The target is dynein light chain, a small eukaryotic protein best known as a subunit of the dynein motor. The site is mostly helical: an acid-rich helix and the lysine-bearing end of its neighbour, edged by strand and loop residues. The binder is an antibody Fv.

Target sequence: MSDRKAVIKNADMSEDMQQDAVECATQALEKYNIEKDIAAHIKKEFDKKYNPTWHCIVGRNFGSYVTHETKHFIYFYLGQVAILLFKSG

Starting binder: VH: QVQLVQSGAEVKKPGASVKVSCKASGYNISYGGINWMRQAPGQGLEWMGWIFPLLGKTTYADKFQGRVTFTLDTSISTAYMELSRLRSDDTAVYYCARRIYSSDVGRSYLEIWGQGTLVTVSS VL: DVVMTQSPLSLPVTLGQPASISCRSSQSLVDEDRGTLLHWYLQKPGQSPQLLIYLASNRASGVPDRFSGSGSGTDFTLKISRVEAEDVGVYYCMQSLQSPRTFGQGTKLEIK

Co-folded model of the target and the binder:
């Protein structure tokens, strides 16, 4: 059940924060069934641990075009779910 | 509950290799980074490096580069550290350790350590 | 590499008295996002190290409040307000700002 594999597609983020993102997302996917609830959980955890303001998008197939703070961006798959997490503002 | 259980003590001759195992329970070992440390008798702790398999990242401290290899067998939830061309000054207790992430604030900085594996290198 | 220097290296203390351990880093351990990346571990006799204080001043779960951490930048202190028998062991500071992670030399606390 927790054998989902993470694949980092693009990252501008410290390795400690990348580890936190993958682990946070793993726990969110086990806890929540709805993609918006998963995204909300990840965003709230990163705001708490790494300060506002983070944004998170979770889905299977989406386009995105965002501006992010340097060293505050990750885009990865966890299983077949895509997760975009970045800081802007 | 997350636990890391390491393989038993080993006695090796100089020039040999040793492979220490670190079995995880309570989580999927491939999801987190595993750090390896050692502690020579009567000495302090020394970081050897880490592996984070899901990110495809492995980092070895320069001192061990070329002699140490970290691997993972996800089918049995076990990480391995292999140290080759052993010398007598490689005699130490070897530890694996992992940080546990949790939704509770603060638990993401908890590190769970294995119990240690004594490796003795003597002729 | 970030050099971590502890003092004293040996600390005999009378039961019930305070103890103080110093740790100095060769560069600032402050990170804009991750906080102050200095941690304290206690290795009790015959045991593996256990996390005591994280991010300079936060007690890990289950750690008594007689332990406190303080400091900023490059100078850090671990204090025990009243030493108890179970506090015997070797205390290590460790930085996680950058690779390689590095430890101080250790401070052996023992009851005199």
């Amino acid at each position: 059940m927790s054998d989902r594999k993470a694949v980092i597609k693009n990252a501008d983020m410290s390795e400690d924060m990348q580890q936190d993102a993958v682990e946070c997302a793993t726990q969110a996917l086990e806890k929540y069934n709805i993609e918006k609830d998963i995204a909300a959980h990840i965003k709230k955890e990163f705001d708490k641990k790494y300060n506002p303001t983070w944004h998170c998008i979770v889905g299977r197939n989406f386009g995105s075009y965002v501006t992010h703070e340097t060293k505050h961006f990750i885009y990865f798959y966890l299983g077949q779910v895509a997760i975009l997490l970045f800081k802007s503002g | 509950q997350v636990q890391l259980v390491q393989s038993g003590a080993e006695v090796k001759k100089p020039g040999a290799s040793v492979k220490v195992s670190c079995k995880a329970s309570g989580y999927n070992i491939s999801y987190g980074g595993i750090n390896w440390m050692r502690q020579a008798p009567g000495q302090g702790l020394e970081w050897m490096g880490w592996i984070f398999p899901l990110l495809g990242k492995t980092t070895y401290a320069d001192k061990f580069q070329g002699r140490v290899t970290f691997t993972l067998d996800t089918s049995i939830s076990t990480a391995y550290m292999e140290l080759s061309r052993l010398r007598s000054d490689d005699t130490a207790v070897y530890y694996c350790a992992r940080r546990i992430y949790s939704s509770d604030v603060g638990r993401s900085y908890l590190e769970i350590w294995g119990q240690g594996t004594l490796v003795t290198v003597s002729s | 590499d970030v050099v971590m220097t502890q003092s004293p290296l040996s600390l005999p203390v009378t039961l019930g008295q305070p103890a103080s351990i110093s740790c100095r880093s060769s560069q600032s351990l402050v990170d804009e996002d991750r906080g102050t990346l200095l941690h304290w571990y206690l290795q009790k006799p015959g045991q593996s190290p256990q996390l005591l204080i994280y991010l300079a001043s936060n007690r890990a779960s289950g750690v008594p409040d007689r332990f406190s951490g303080s400091g900023s930048g490059t100078d850090f202190t671990l204090k025990i307000s009243r030493v108890e028998a179970e506090d015997v062991g070797v205390y290590y500071c460790m930085q996680s700002l950058q690779s390689p992670r590095t430890f101080g030399q250790g401070t052996k606390l023992e009851i005199k």

Every structure and binding effect here is a computational prediction, with nothing measured in a lab. Numbering runs sequentially along each chain. Residues marked heavy-chain or light-chain always belong to the antibody. Each step makes swaps in the reference, the best design so far.

## Step 1: Light-chain Ser96Arg

With light-chain Ser96Arg, the binder is predicted to rank far above the starting design. Serine only grazes target Asp16, whereas arginine forms a salt bridge from CDR-L3, a plausible source of the gain. The pose also shifts, settling heavy-chain Tyr31 against target Ala6, Val22 and Glu23. This becomes the reference.

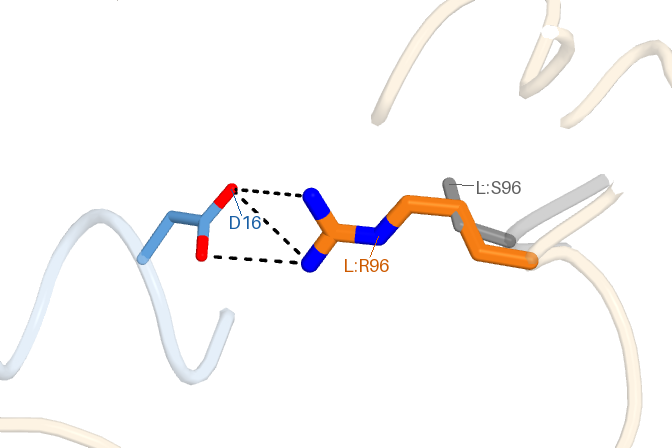
Light-chain Ser96Arg beside target Asp16, with the old side chain gray, the new one orange and the target blue. In every panel, a dashed line is a polar contact in that particular model; the text follows the consensus of the predictions, so the two can differ.

## Step 2: Heavy-chain Gly56Asp and Ile100Lys

Owing to heavy-chain Gly56Asp and Ile100Lys, the modelled complex weakens. Isoleucine brushes target Gln19, while neither new residue makes steady contact. Heavy-chain Arg99 also ends up near target Lys49, possibly adding repulsion. The reference stays.

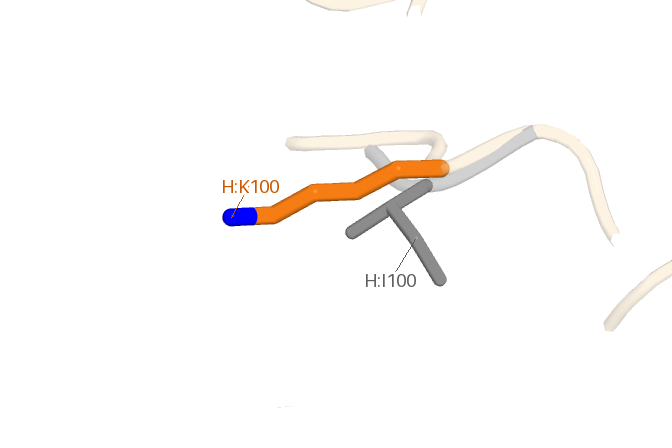
Heavy-chain Ile100Lys, with no target residue close enough to draw.

## Step 3: Heavy-chain Gly56Asp, light-chain Ser99Lys

Built from the reference, the variant with heavy-chain Gly56Asp and light-chain Ser99Lys is the stronger predicted binder. The aspartate again finds no partner. Unlike serine, the lysine just reaches target Glu15, so charge attraction may help, though neither swap is tested alone. Both carry forward.

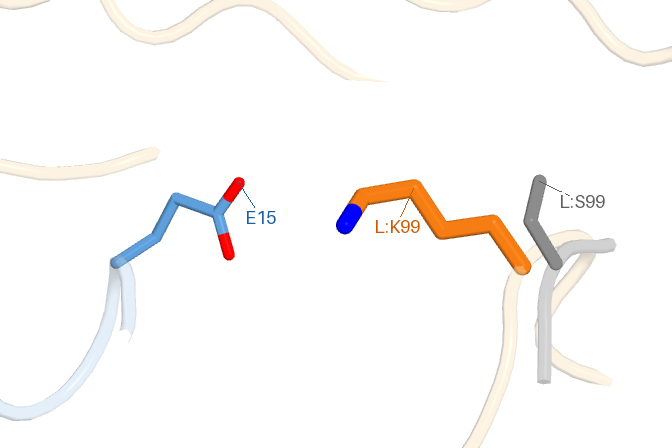
Light-chain Ser99Lys beside target Glu15.

## Step 4: Heavy-chain Tyr27Leu

This step tries heavy-chain Tyr27Leu, and predicted binding rises. Tyrosine in CDR-H1 rests against target Glu23, while leucine has no lasting contact, so local contacts don't explain the gain. It may be indirect: in CDR-H3, heavy-chain Tyr101 now meets target Lys49, and heavy-chain Asp104 gains a backbone hydrogen bond to target Glu45. The swap is kept.

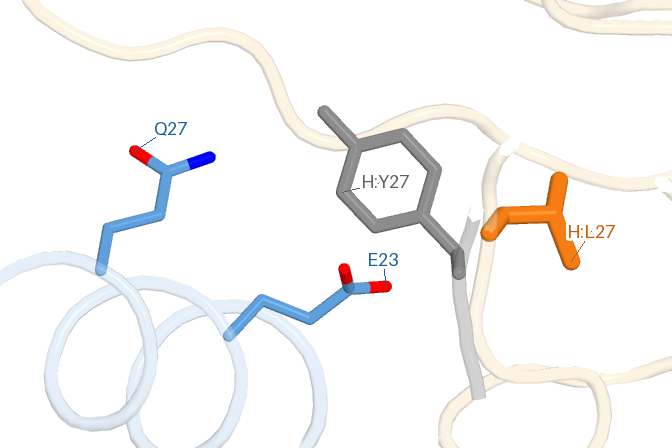
Heavy-chain Tyr27Leu with target Glu23 and Gln27.

## Step 5: Heavy-chain Gly32Ser

With heavy-chain Gly32Ser, the binder is expected to rank below the reference. Glycine skims target Gln19, and serine nestles against it with a hydrogen bond. However, the CDR-H3 contacts gained in step 4 disappear, perhaps outweighing that bond. Glycine stays.

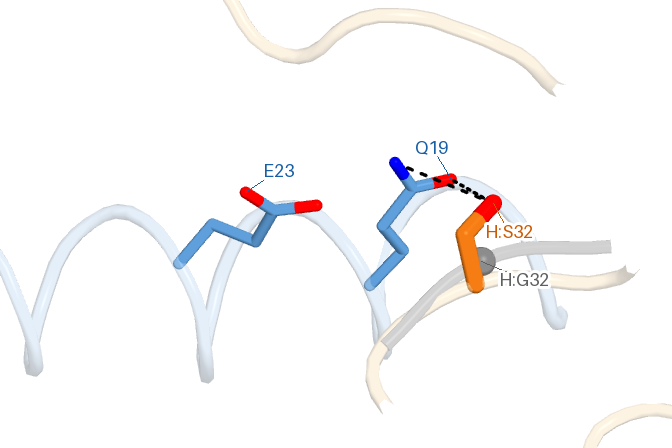
Heavy-chain Gly32Ser with target Gln19 and Glu23.

## Step 6: Heavy-chain Leu54Glu

Owing to heavy-chain Leu54Glu, the modelled complex weakens sharply. Leucine in CDR-H2 covers a hydrophobic patch of target Ala6, Ile8 and Val22. Glutamate retains only Ile8, adding a hydrogen bond between backbones. A charge probably suits this greasy surface poorly, and the swap is dropped.

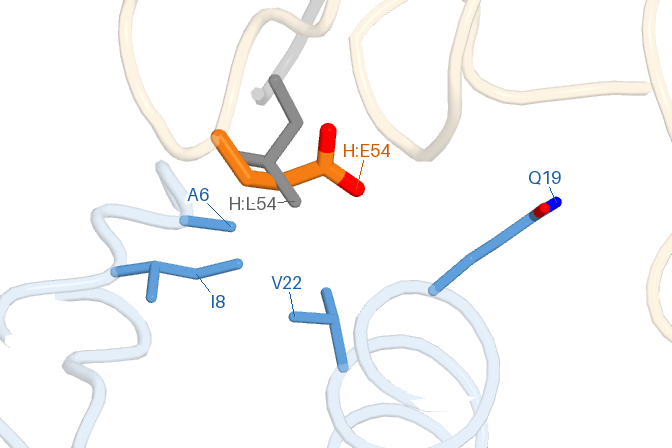
Heavy-chain Leu54Glu with target Ala6, Ile8, Gln19 and Val22.

## Step 7: Heavy-chain Gly106Glu, light-chain Lys99Arg

The variant with heavy-chain Gly106Glu and light-chain Lys99Arg is a far weaker predicted binder than the reference. Arginine preserves the salt bridge that lysine now makes with target Glu15. Glutamate loses glycine's faint contact with target Lys48 and Lys49, and the pose shifts. CDR-H3 may need glycine's flexibility, but either swap could be responsible. Neither is kept.

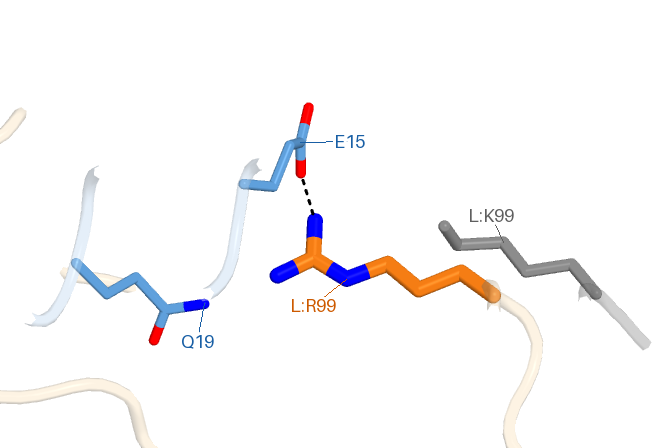
Light-chain Lys99Arg with target Glu15 and Gln19.

## Step 8: Heavy-chain Leu55His and Arg99Glu

This step tries heavy-chain Leu55His and Arg99Glu, and predicted binding drops steeply. Histidine trades target Glu15 for Ile8 and hydrogen-bonds to Gln18. Glutamate forfeits arginine's salt bridges to target Asp16 and Asp20. Placing an acid among acids seems the likelier cost, though the swaps aren't separated. Both are discarded.

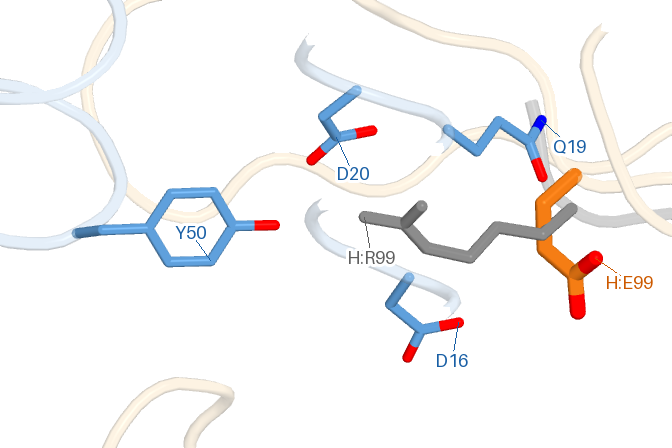
Heavy-chain Arg99Glu with target Asp16, Gln19, Asp20 and Tyr50.

## Step 9: Heavy-chain Leu55Val, light-chain Arg34Ile

With heavy-chain Leu55Val and light-chain Arg34Ile, the binder is predicted to rank below the reference. The shorter valine keeps target Gln18 but loses Glu15. In CDR-L1, isoleucine cannot replace arginine's salt bridge to target Asp16. Either loss could matter, and the reference stands.

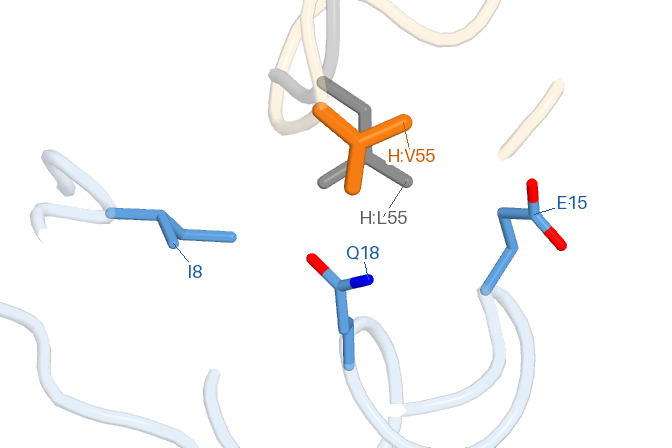
Heavy-chain Leu55Val with target Ile8, Glu15 and Gln18.

## Step 10: Heavy-chain Ser102Tyr

After heavy-chain Ser102Tyr, the modelled complex holds about as well as before. Both residues hydrogen-bond to target Lys49 through their backbone, which probably explains why the side chain matters little. The reference keeps serine.

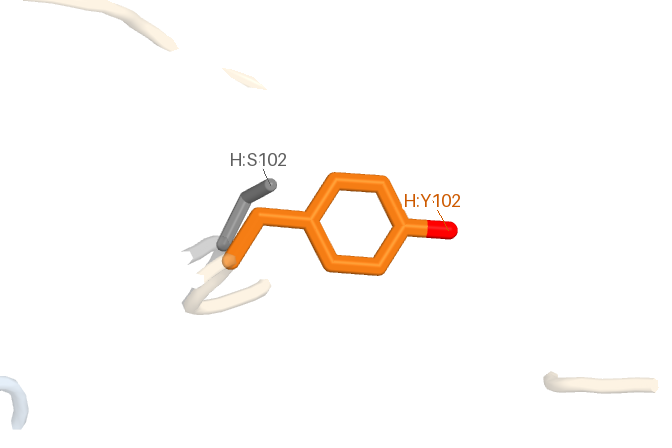
Heavy-chain Ser102Tyr, with no target residue near enough to show.

## Step 11: Heavy-chain Phe52Ile and Val105Pro

Built from the reference, the heavy-chain Phe52Ile and Val105Pro variant is by far the weaker predicted binder. Phenylalanine lies against target Glu15 and Gln19, while isoleucine reaches only Gln19. Proline, which has no amide hydrogen, loses valine's backbone hydrogen bond to target Lys49. Both changes may hurt, and neither carries forward.

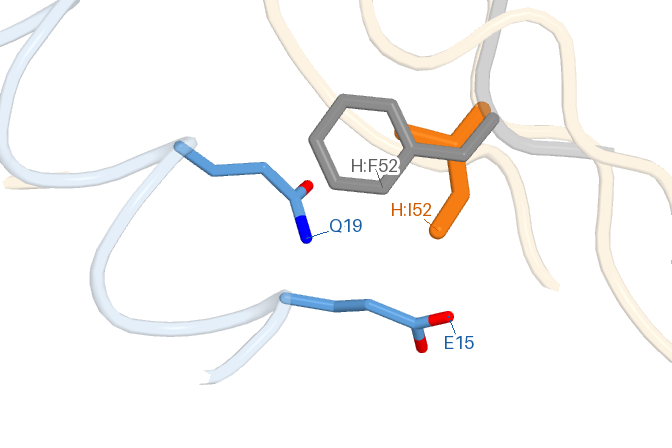
Heavy-chain Phe52Ile with target Glu15 and Gln19.

## Step 12: Heavy-chain Asp104Ser and Arg107Asp

This step tries heavy-chain Asp104Ser and Arg107Asp, and computed binding drops. Serine removes a negative charge near target Glu45, but also the backbone hydrogen bond to it. The new aspartate loses arginine's glancing contact with target Lys48, Lys49 and Asn51. Those losses may outweigh any relief from repulsion. The reference is unchanged.

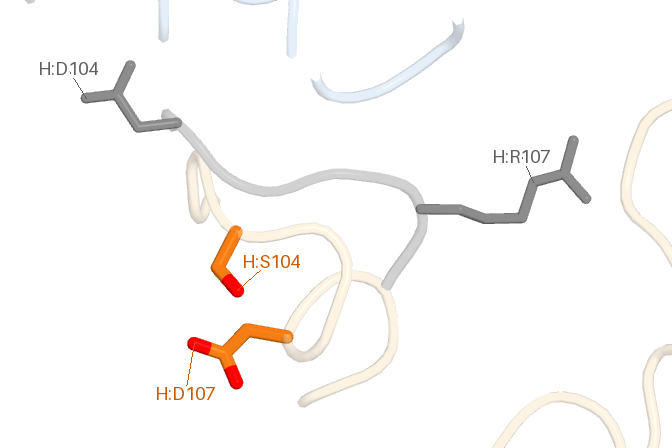
Heavy-chain Asp104Ser and Arg107Asp, with no target residue close enough to draw.

## Step 13: Heavy-chain Leu54Phe and Arg99Trp

With heavy-chain Leu54Phe and Arg99Trp, the binder is expected to rank far below the reference. Phenylalanine covers the same hydrophobic patch as leucine. Tryptophan gives up the salt bridges to target Asp16 and Asp20, so suspicion again falls on losing arginine, though phenylalanine's bulk could contribute. Both are dropped.

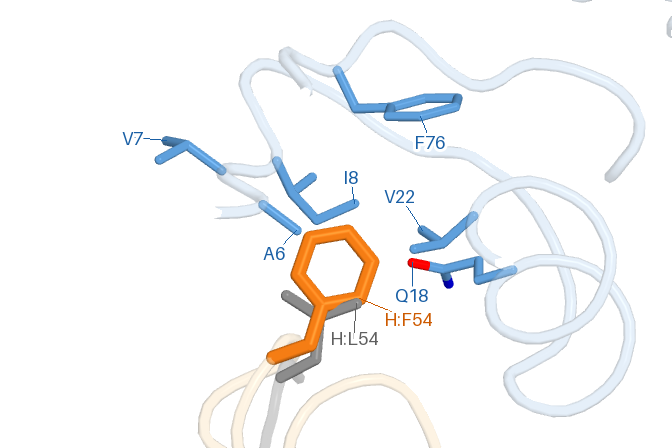
Heavy-chain Leu54Phe with target residues including Ala6, Ile8 and Val22.

## Step 14: Heavy-chain Leu54Ile and Tyr101Asn

Owing to heavy-chain Leu54Ile and Tyr101Asn, the modelled complex weakens greatly. Isoleucine shifts from leucine's patch toward target Lys5 and Leu78. Tyrosine spans target Asp20, Glu23, Cys24, Gln27 and Lys49, whereas asparagine offers only a hydrogen bond to Glu23. Disrupted packing at either position could explain the fall. The reference stays.

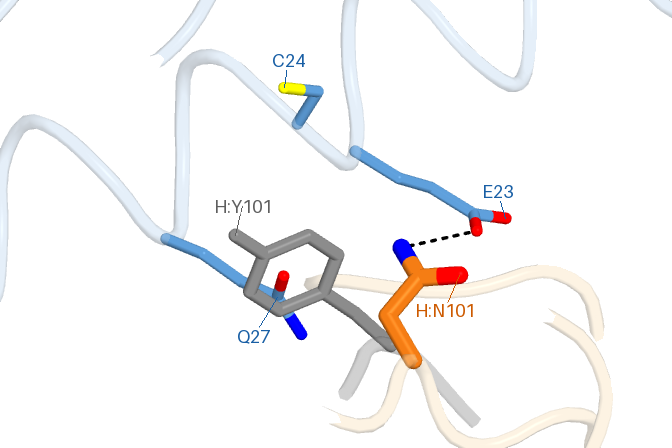
Heavy-chain Tyr101Asn with target Glu23, Cys24 and Gln27.

## Step 15: Heavy-chain Tyr31Lys, light-chain Arg96Ser

The variant with heavy-chain Tyr31Lys and light-chain Arg96Ser is a much weaker predicted binder than the reference. Lysine hydrogen-bonds to target Thr26 and the Arg4 backbone, but loses the ring's contact with target Ala6 and Glu23. Serine undoes step 1 and its salt bridge to target Asp16, which probably accounts for some of the loss. Neither is kept.

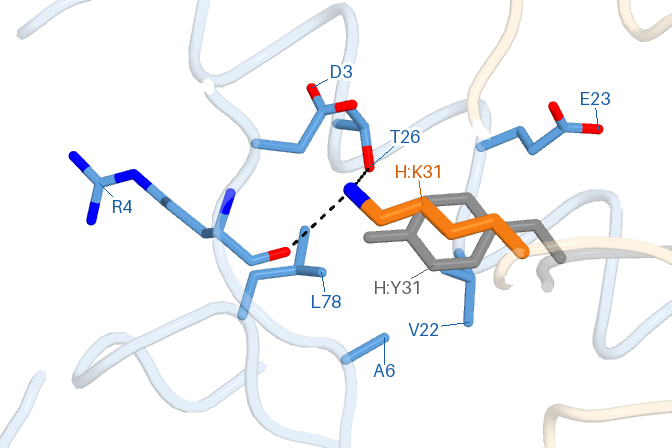
Heavy-chain Tyr31Lys with target residues including Arg4, Ala6, Val22, Glu23 and Thr26.

## What this target wants

The best design comes from step 4 and is predicted to bind far better than the start. It carries heavy-chain Tyr27Leu and Gly56Asp with light-chain Ser96Arg and Ser99Lys.

Final binder: VH: QVQLVQSGAEVKKPGASVKVSCKASGLNISYGGINWMRQAPGQGLEWMGWIFPLLDKTTYADKFQGRVTFTLDTSISTAYMELSRLRSDDTAVYYCARRIYSSDVGRSYLEIWGQGTLVTVSS VL: DVVMTQSPLSLPVTLGQPASISCRSSQSLVDEDRGTLLHWYLQKPGQSPQLLIYLASNRASGVPDRFSGSGSGTDFTLKISRVEAEDVGVYYCMQRLQKPRTFGQGTKLEIK

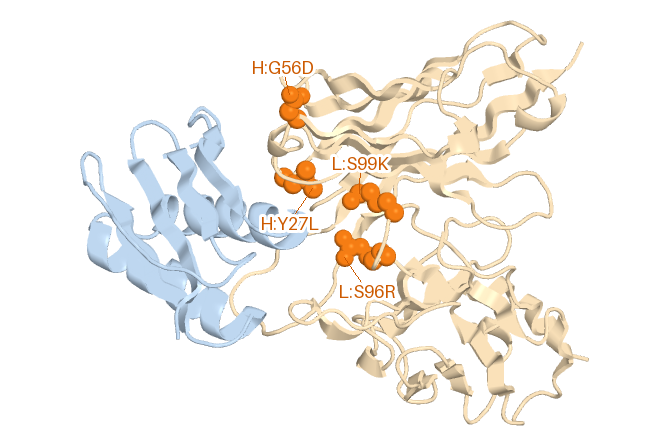
The final complex, with the target pale blue, the binder pale orange and side chains changed from the start as orange spheres.

The predictions favor positive charges that reach the acidic helix. Light-chain Arg34 and Arg96 pair with target Asp16, heavy-chain Arg99 with target Asp16 and Asp20, and heavy-chain Arg98 with target Glu23. Heavy-chain Lys57 and light-chain Lys99 meet target Glu15.

They also favor heavy-chain Leu54 on the hydrophobic patch, aromatic rings at heavy-chain positions 31, 52 and 101, and a CDR-H3 backbone placed to hydrogen-bond with target Glu45 and Lys49. Several of these preferences rest on paired swaps, so they are less certain individually.

The predictions argue against putting an acid on the hydrophobic patch, removing salt-bridging arginines, or accepting a new hydrogen bond at the cost of broader packing.